The target is the metallothiol transferase FosB from Nocardia, possibly just one domain of it. The site is a charge-rich patch of helices and adjoining loops, and the binder is an antibody Fv.

Target sequence: MYIRMRIAYFSEVAVTIVLNHTIVPAADRHAAATFFADLLGLAVGGQIGPFAPVRVNDDLTLDFDDRVTVVPGHYGFLVDADTFDALLRRLARQPEVDFGSGVEHGWDRAINQLAGGRGVYVRAPDGHSYEFFTAAP

Starting design: VH: EVQLVQSGGGLVKPGGSLRLSCAASGITLSDSYMSWVRQAPGKGLEWVSVIFRSGYGNYADSVKGRFTISRDNSKNTLYLQMNSLRAEDTAVYYCAREGILSKSSERLDYWGQGTLVTVSS VL: DIQMTQSPSSLSASVGDRVTITCRASQSSGGEPNWYQQKPGKAPKLLIYATDKLESGVPSRFSGSGSETEFTLTISSLHPDDFATYYCQQTFLSSPLTFGQGTKVEIK

Backbone model:
Amino acid sequence: MYIRMRIAYFSEVAVTIVLNHTIVPAADRHAAATFFADLLGLAVGGQIGPFAPVRVNDDLTLDFDDRVTVVPGHYGFLVDADTFDALLRRLARQPEVDFGSGVEHGWDRAINQLAGGRGVYVRAPDGHSYEFFTAAP
Amino acid sequence: EVQLVQSGGGLVKPGGSLRLSCAASGITLSDSYMSWVRQAPGKGLEWVSVIFRSGYGNYADSVKGRFTISRDNSKNTLYLQMNSLRAEDTAVYYCAREGILSKSSERLDYWGQGTLVTVSS
Amino acid sequence: DIQMTQSPSSLSASVGDRVTITCRASQSSGGEPNWYQQKPGKAPKLLIYATDKLESGVPSRFSGSGSETEFTLTISSLHPDDFATYYCQQTFLSSPLTFGQGTKVEIK
């Protein structure tokens, strides 16, 4: 049994509750971490106990874990316009990566414009849905 | 210190094959995107292929189906297998590392020394 | 297809001159161009990334600017080491790692 301890920086944050980390089930934790990190141009951290971590921002780490059964989940991220533009360029370069305007639209390689912003759903190899948007729904 | 040392060029007849190599030190190739960029004599730069950290490759239309990018992680070496070569493939071929920063990806920050490929009868 | 067009194709200049090279994209990408220097017989070298950010070790006489479809590389005071060919580069959705045709800077 592993005990994961994190030291978080609690600088002048406007909110009192922050999701600091969560486990993302994976068939292969390093492959899954690399897939996610590549979407956003993030580094894959060194292994911490049973995890392949990806630090998403100053507050959030995703811990990819291949010791658990994978049940597809959904993870939504608010990103700025420059990050969204870079994401689109990365997706366009990788024809093997499924993405689309909504899960029900069959991974149509298009974006949506919900809530006055831009949005996209990306299908992970493990079946997870990663959603990225510039305006929160 | 990052170094990309290239080999494998030469003269080949049309329809022939060559494999270019790019041996890396100071970086781990499996942690990077790597590209091949070519330059025909007296001409500008043309992107040829990229390999992603996943190991999946993508190609310019002009070489798709004829060229295959790959890497051997145990040797920290990038390859470009070039088949069905044509005269218009004559160029200096460079391997280059692509930066993966969130907002500044697609920049080529380290380059190999270049390898000349000549396709001629 | 999407093109990046550099202006001028070549120029002659003297040491100490201010040199400005323009790169125009055929459409806006929202992207941020990179600039490379290439000397004869050598691999290209990254100078500027993300429009205006200096790569480590690049002298401060190099600068970049621009937005939308027009971007510039400026050498504030030309040095002997700066006689080279310069390329802009940007990635578009349908055309990744697209280079301009190059601008040759020659000694006058």

Every structure and binding outcome here comes from a prediction model, and none is measured. Binder residues carry HC or LC for heavy or light chain, while unprefixed residues belong to the target. Numbering runs sequentially along each chain rather than following an antibody scheme.

At the start, HC Y33 and HC R53 meet D38, and HC F52, HC Y56 and HC N58 lie along R93 to E96. The heavy CDR3 loop hydrogen-bonds to L40 and R90 and forms salt bridges with D80, R89 and R93, while the light CDR3 rests on the helix from L88 to R93. Each step makes one or more swaps in the incumbent, the best design so far, and is compared with it.

Step 1, HC Y56W + HC S105Y + LC L97G, is strongly disfavored by the calculation. Beforehand, HC Y56 rests on E96, HC S105 grazes R90 and LC L97 grazes R93. The variant cannot be placed reliably on the target, so the contacts do not show whether the added bulk or the flexible glycine is responsible.

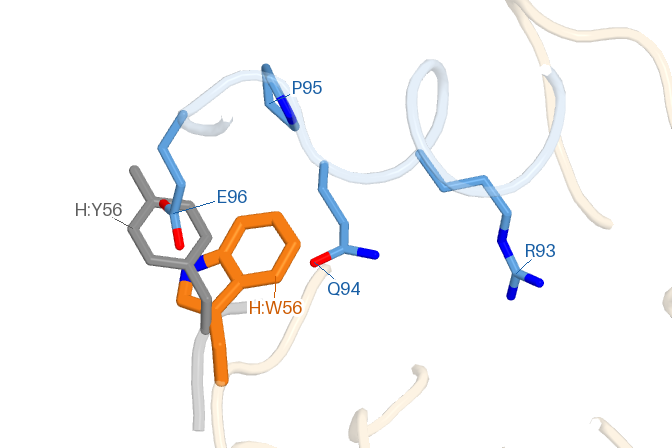
HC Y56W near R93, Q94, P95 and E96, with the old side chain in gray, the new one in orange and target residues in blue. Each close-up shows one of several predicted models, with close polar atoms joined by dashes; some don't hold up in repeat predictions, and the text doesn't count them.

Step 2, HC V50I + HC S102N + HC S105D, gives a predicted loss. HC I50 only brushes R93, as valine does. HC N102 keeps the backbone hydrogen bond to R90 but drops serine's bond to the L40 backbone, and HC D105 makes no lasting contact. Nothing new is gained at these positions, though no single swap can be blamed.

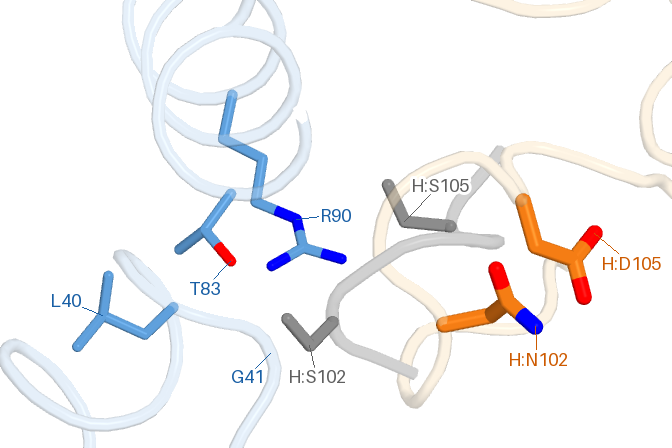
HC S102N + HC S105D, shown with L40, G41, T83 and R90.

With HC Y33W in step 3, the modelled interaction gets much stronger. Tyrosine in this CDR1 position lies against D38 and hydrogen-bonds to its backbone. Tryptophan hydrogen-bonds to D38 and still lies against it, but also reaches R90, R93 and Q94. The broader indole ring probably suits the gap between these two parts of the site, offering a flat face to long polar side chains while keeping a hydrogen-bond donor. This design becomes the incumbent.

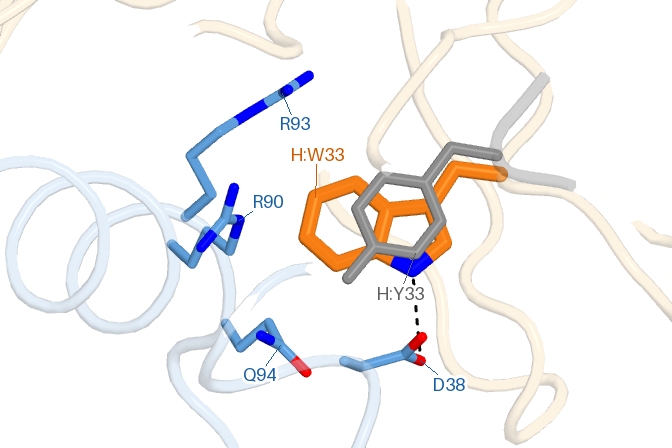
HC Y33W among D38, R90, R93 and Q94.

Step 4, LC S95P, is inferior by the score. Neither residue holds a contact with the target, but the interface shifts: HC W33 leaves Q94, HC Y56 leaves E96 and LC T91 leaves R89, while HC R53 gains a bond to the A37 backbone and HC K103 meets T83. Proline may reshape the light CDR3 enough to alter how the whole Fv sits.

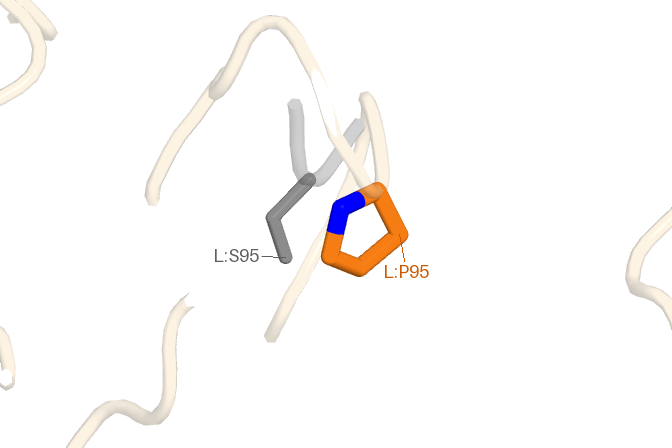
LC S95P, with no target residue close enough to be drawn.

In step 5, HC K103S makes the modelled interaction weaker. Lysine extends from the heavy CDR3 to a salt bridge with D80, whereas serine only skims A86, R89 and R90. The position appears to need the reach and positive charge that serine lacks.

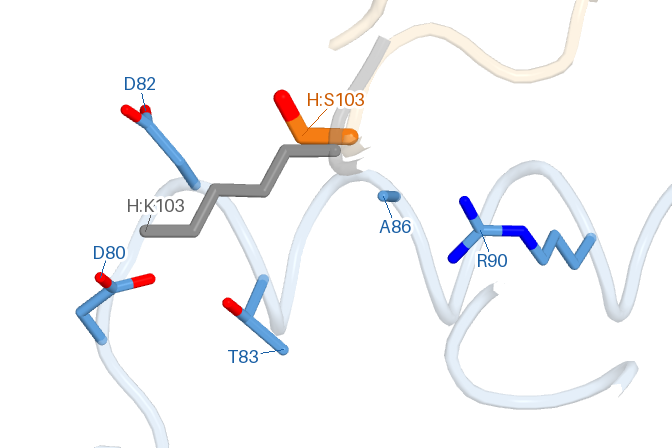
HC K103S with D80, D82, T83, A86 and R90.

Step 6, HC E98W, brings a large predicted loss. Glutamate at the base of the heavy CDR3 forms a salt bridge with R93, and with tryptophan there the model finds no convincing arrangement of the complex. Removing the arginine's charge partner is a likely cause, perhaps compounded by crowding.

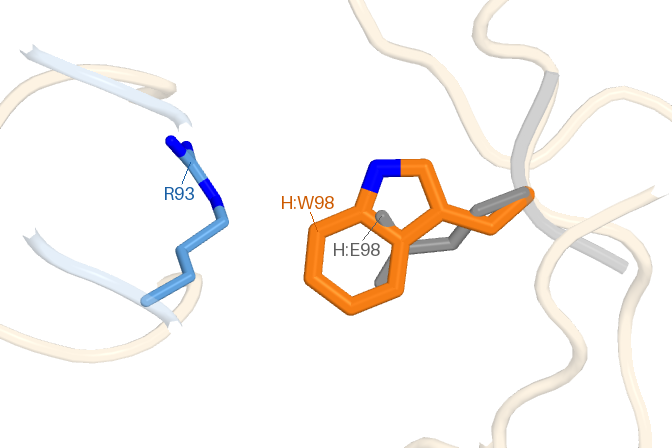
HC E98W beside R93.

Step 7, HC N58E, is heavily disfavored by the calculation. Asparagine hydrogen-bonds to the R93 backbone and rests on P95. Glutamate keeps the P95 contact, but loses the bond and brings a negative charge close to E96. A missing donor and charge repulsion plausibly add up, and a new bond from HC R53 to the A37 backbone does not compensate.

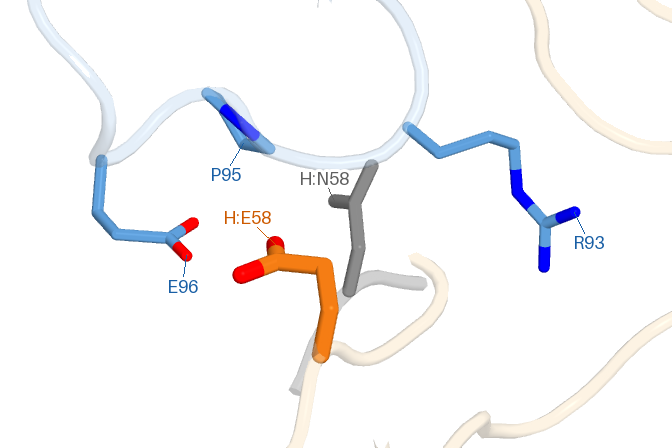
HC N58E with R93, P95 and E96.

Step 8, HC Y56H + HC K103R + LC T91R, is far inferior by the score. The original residues contact E96, D80 and R89, respectively, and the variant has no dependable pose. Arginine preserves the charge at HC 103, while LC R91 could be repelled by R89, but the contacts cannot settle the cause.

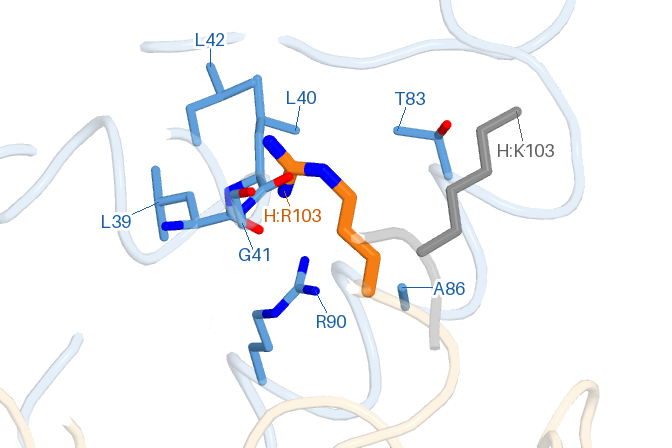
HC K103R, with the variant laid onto the earlier design's pose, near L39 to L42, T83, A86 and R90.

The modelled interaction gets much weaker with step 9, HC V50Q + HC Y56K + HC S102K. HC Q50 turns a glancing contact with R93 into a hydrogen bond, but HC K56 fails to hold E96 despite its opposite charge. HC K102 retains serine's backbone bond with G41 and loses the one to R90. These changes do not reveal which swap costs most.

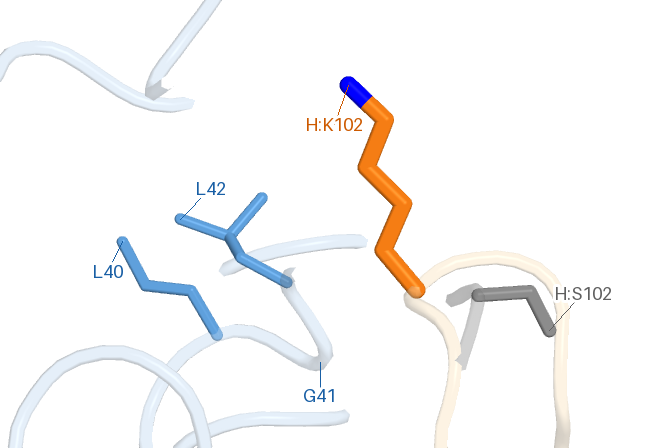
HC S102K next to L40, G41 and L42.

Step 10, HC R53S + HC Y56I + HC S102P, yields a predicted gain. HC S53 replaces arginine's salt bridge to D38 and contact with T34 with a hydrogen bond to D38. HC I56 takes over the packing on E96. HC P102 gives up the backbone bonds to G41 and R90 and instead sits against G41, where the absence of a side chain lets a ring come close.

Elsewhere, HC I100 settles on R90 and the LC S29 backbone bonds to R89, while HC W33 loses R93 and LC T91 loses R89. Proline may steady the heavy CDR3 in a well-fitting shape, but the credit belongs to the combination. All three swaps are carried forward in the new incumbent.

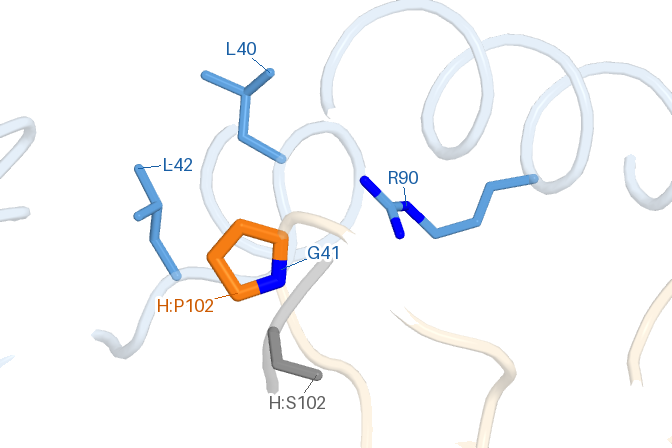
HC S102P with L40, G41, L42 and R90.

Step 11, HC S53G, is disfavored by the calculation. Glycine loses the hydrogen bond to D38 and touches nothing steadily, although HC S105 gains a bond to R89 and HC E106 packs against R90. The serine hydroxyl seems useful, and glycine may also loosen the CDR2 loop.

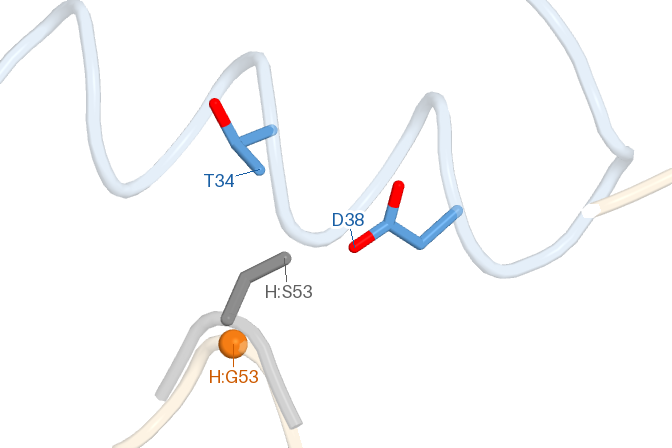
HC S53G near T34 and D38.

For step 12, HC S35I + HC S53A + LC L93I, the result is a predicted loss. HC I35 lacks serine's faint contact with R93, and LC I93 covers L88 and R89 just as leucine does. HC A53 merely grazes T34 and D38. Its missing hydrogen bond echoes the glycine result, though the other swaps may contribute.

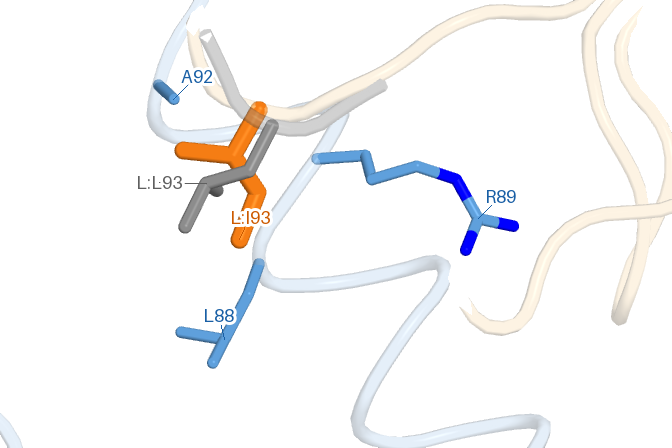
LC L93I against L88, R89 and A92.

Step 13, HC S53Q + HC I56F + HC E98L, ends up far inferior by the score. HC Q53 hydrogen-bonds to D38 and the L42 backbone, and new contacts appear from HC W33 and LC S95 to R93 and from HC S54 to D38. However, HC F56 hardly reaches E96, and HC L98 abandons the R93 salt bridge. HC I100 also leaves D38 and R90, and HC E106 loses its bridge to R90. Given step 6, losing HC E98 is the leading suspect.

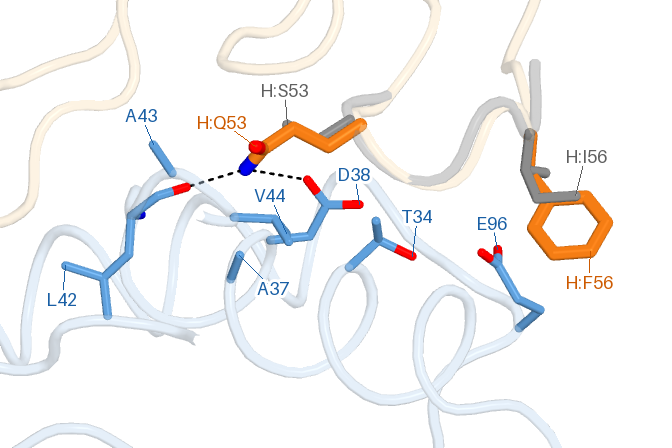
HC S53Q + HC I56F, with the old binder laid onto the new pose, near T34, A37, D38, L42, A43, V44 and E96.

A large predicted loss follows step 14, HC L101F + HC K103F + LC F92V. In the incumbent, the HC L101 backbone bonds to R90, HC K103 pairs with D80 and rests on D82, and LC F92 brushes R89. The variant yields no trustworthy pose. Phenylalanine cannot replace the lysine's charge, which fits step 5, but its share of the loss is unknown.

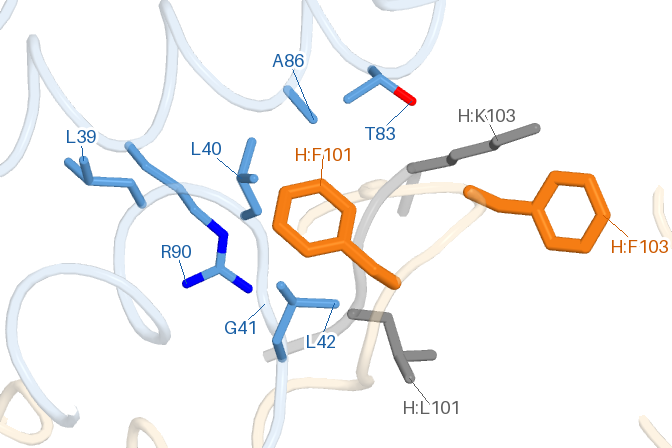
HC L101F + HC K103F with L39 to L42, T83, A86 and R90.

With step 15, HC E98Y + LC G30T + LC G31P, the modelled interaction becomes much weaker. HC Y98 offers R93 a hydrogen bond in place of the salt bridge. LC T30 still only grazes R89, while LC P31 now presses on it. The heavy CDR3 rearranges: HC I100 loses its packing on G41 and R90 and takes over the backbone bond to R90 from HC L101, which moves onto G41 and L42. A neutral partner for R93 seems insufficient, though replacing the glycines may matter too.

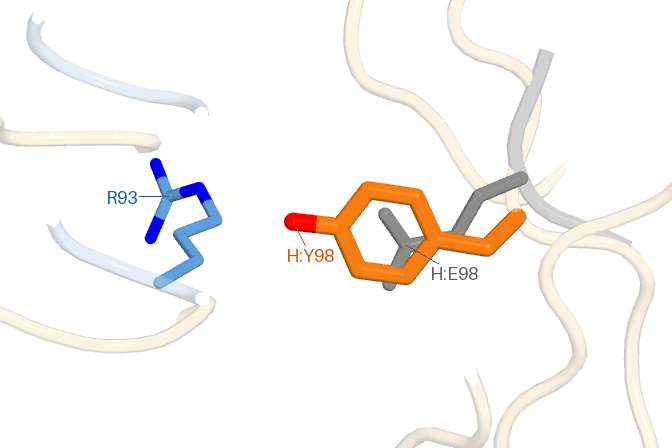
HC E98Y beside R93.

Step 16, HC I56R, is about even by the score. Arginine keeps the packing on E96 and adds a salt bridge, and HC W33 regains R93. The charge pair may only just repay the cost of ordering and desolvating a long side chain. The incumbent stays.

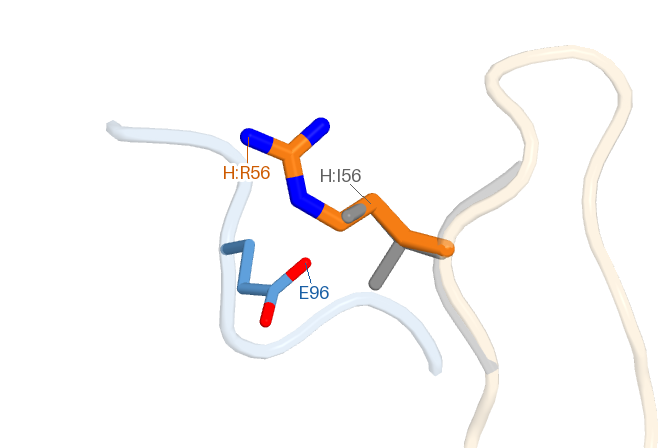
HC I56R next to E96.

The best design is the one from step 10, carrying HC Y33W + HC R53S + HC Y56I + HC S102P with the light chain unchanged. It is far superior to the start by the score, and its interface is predicted with confidence.

Final design: VH: EVQLVQSGGGLVKPGGSLRLSCAASGITLSDSWMSWVRQAPGKGLEWVSVIFSSGIGNYADSVKGRFTISRDNSKNTLYLQMNSLRAEDTAVYYCAREGILPKSSERLDYWGQGTLVTVSS VL: DIQMTQSPSSLSASVGDRVTITCRASQSSGGEPNWYQQKPGKAPKLLIYATDKLESGVPSRFSGSGSETEFTLTISSLHPDDFATYYCQQTFLSSPLTFGQGTKVEIK

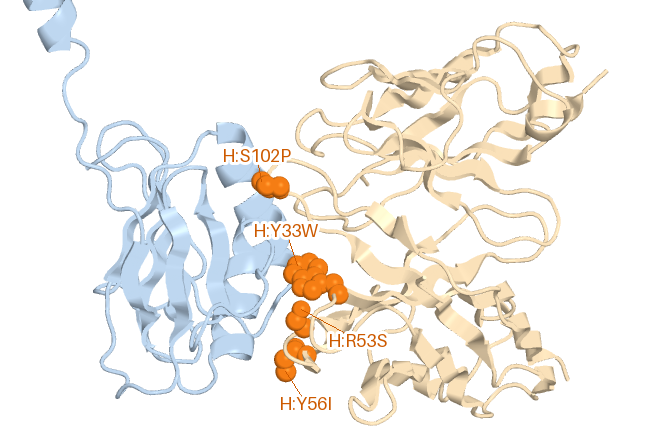
The whole final complex, with the target in pale blue, the binder in pale orange and side chains that differ from the start as orange spheres.

The predictions favor a binder that spans D38 and the stretch from R90 to Q94 with tryptophan at HC 33, and gives D38 a hydrogen-bond donor at HC 53, such as serine. They favor matched charges in the heavy CDR3: glutamate at HC 98 for R93 and lysine at HC 103 for D80, with HC E106 also pairing with R90 and R93. At HC 58, a neutral amide suits the R93 backbone. Isoleucine and arginine do about equally well at HC 56, and proline at HC 102 fits against G41, though its benefit is never isolated. HC F52, HC I100, LC L93 and LC P96 supply further nonpolar packing.

The calculations argue against an acid at HC 58 beside E96, against removing the charge at HC 98 or HC 103, against stripping the donor from HC 53, and against proline at LC 95. Added hydrogen bonds are no guarantee of a predicted gain, especially when they come at the expense of the salt bridge to R93.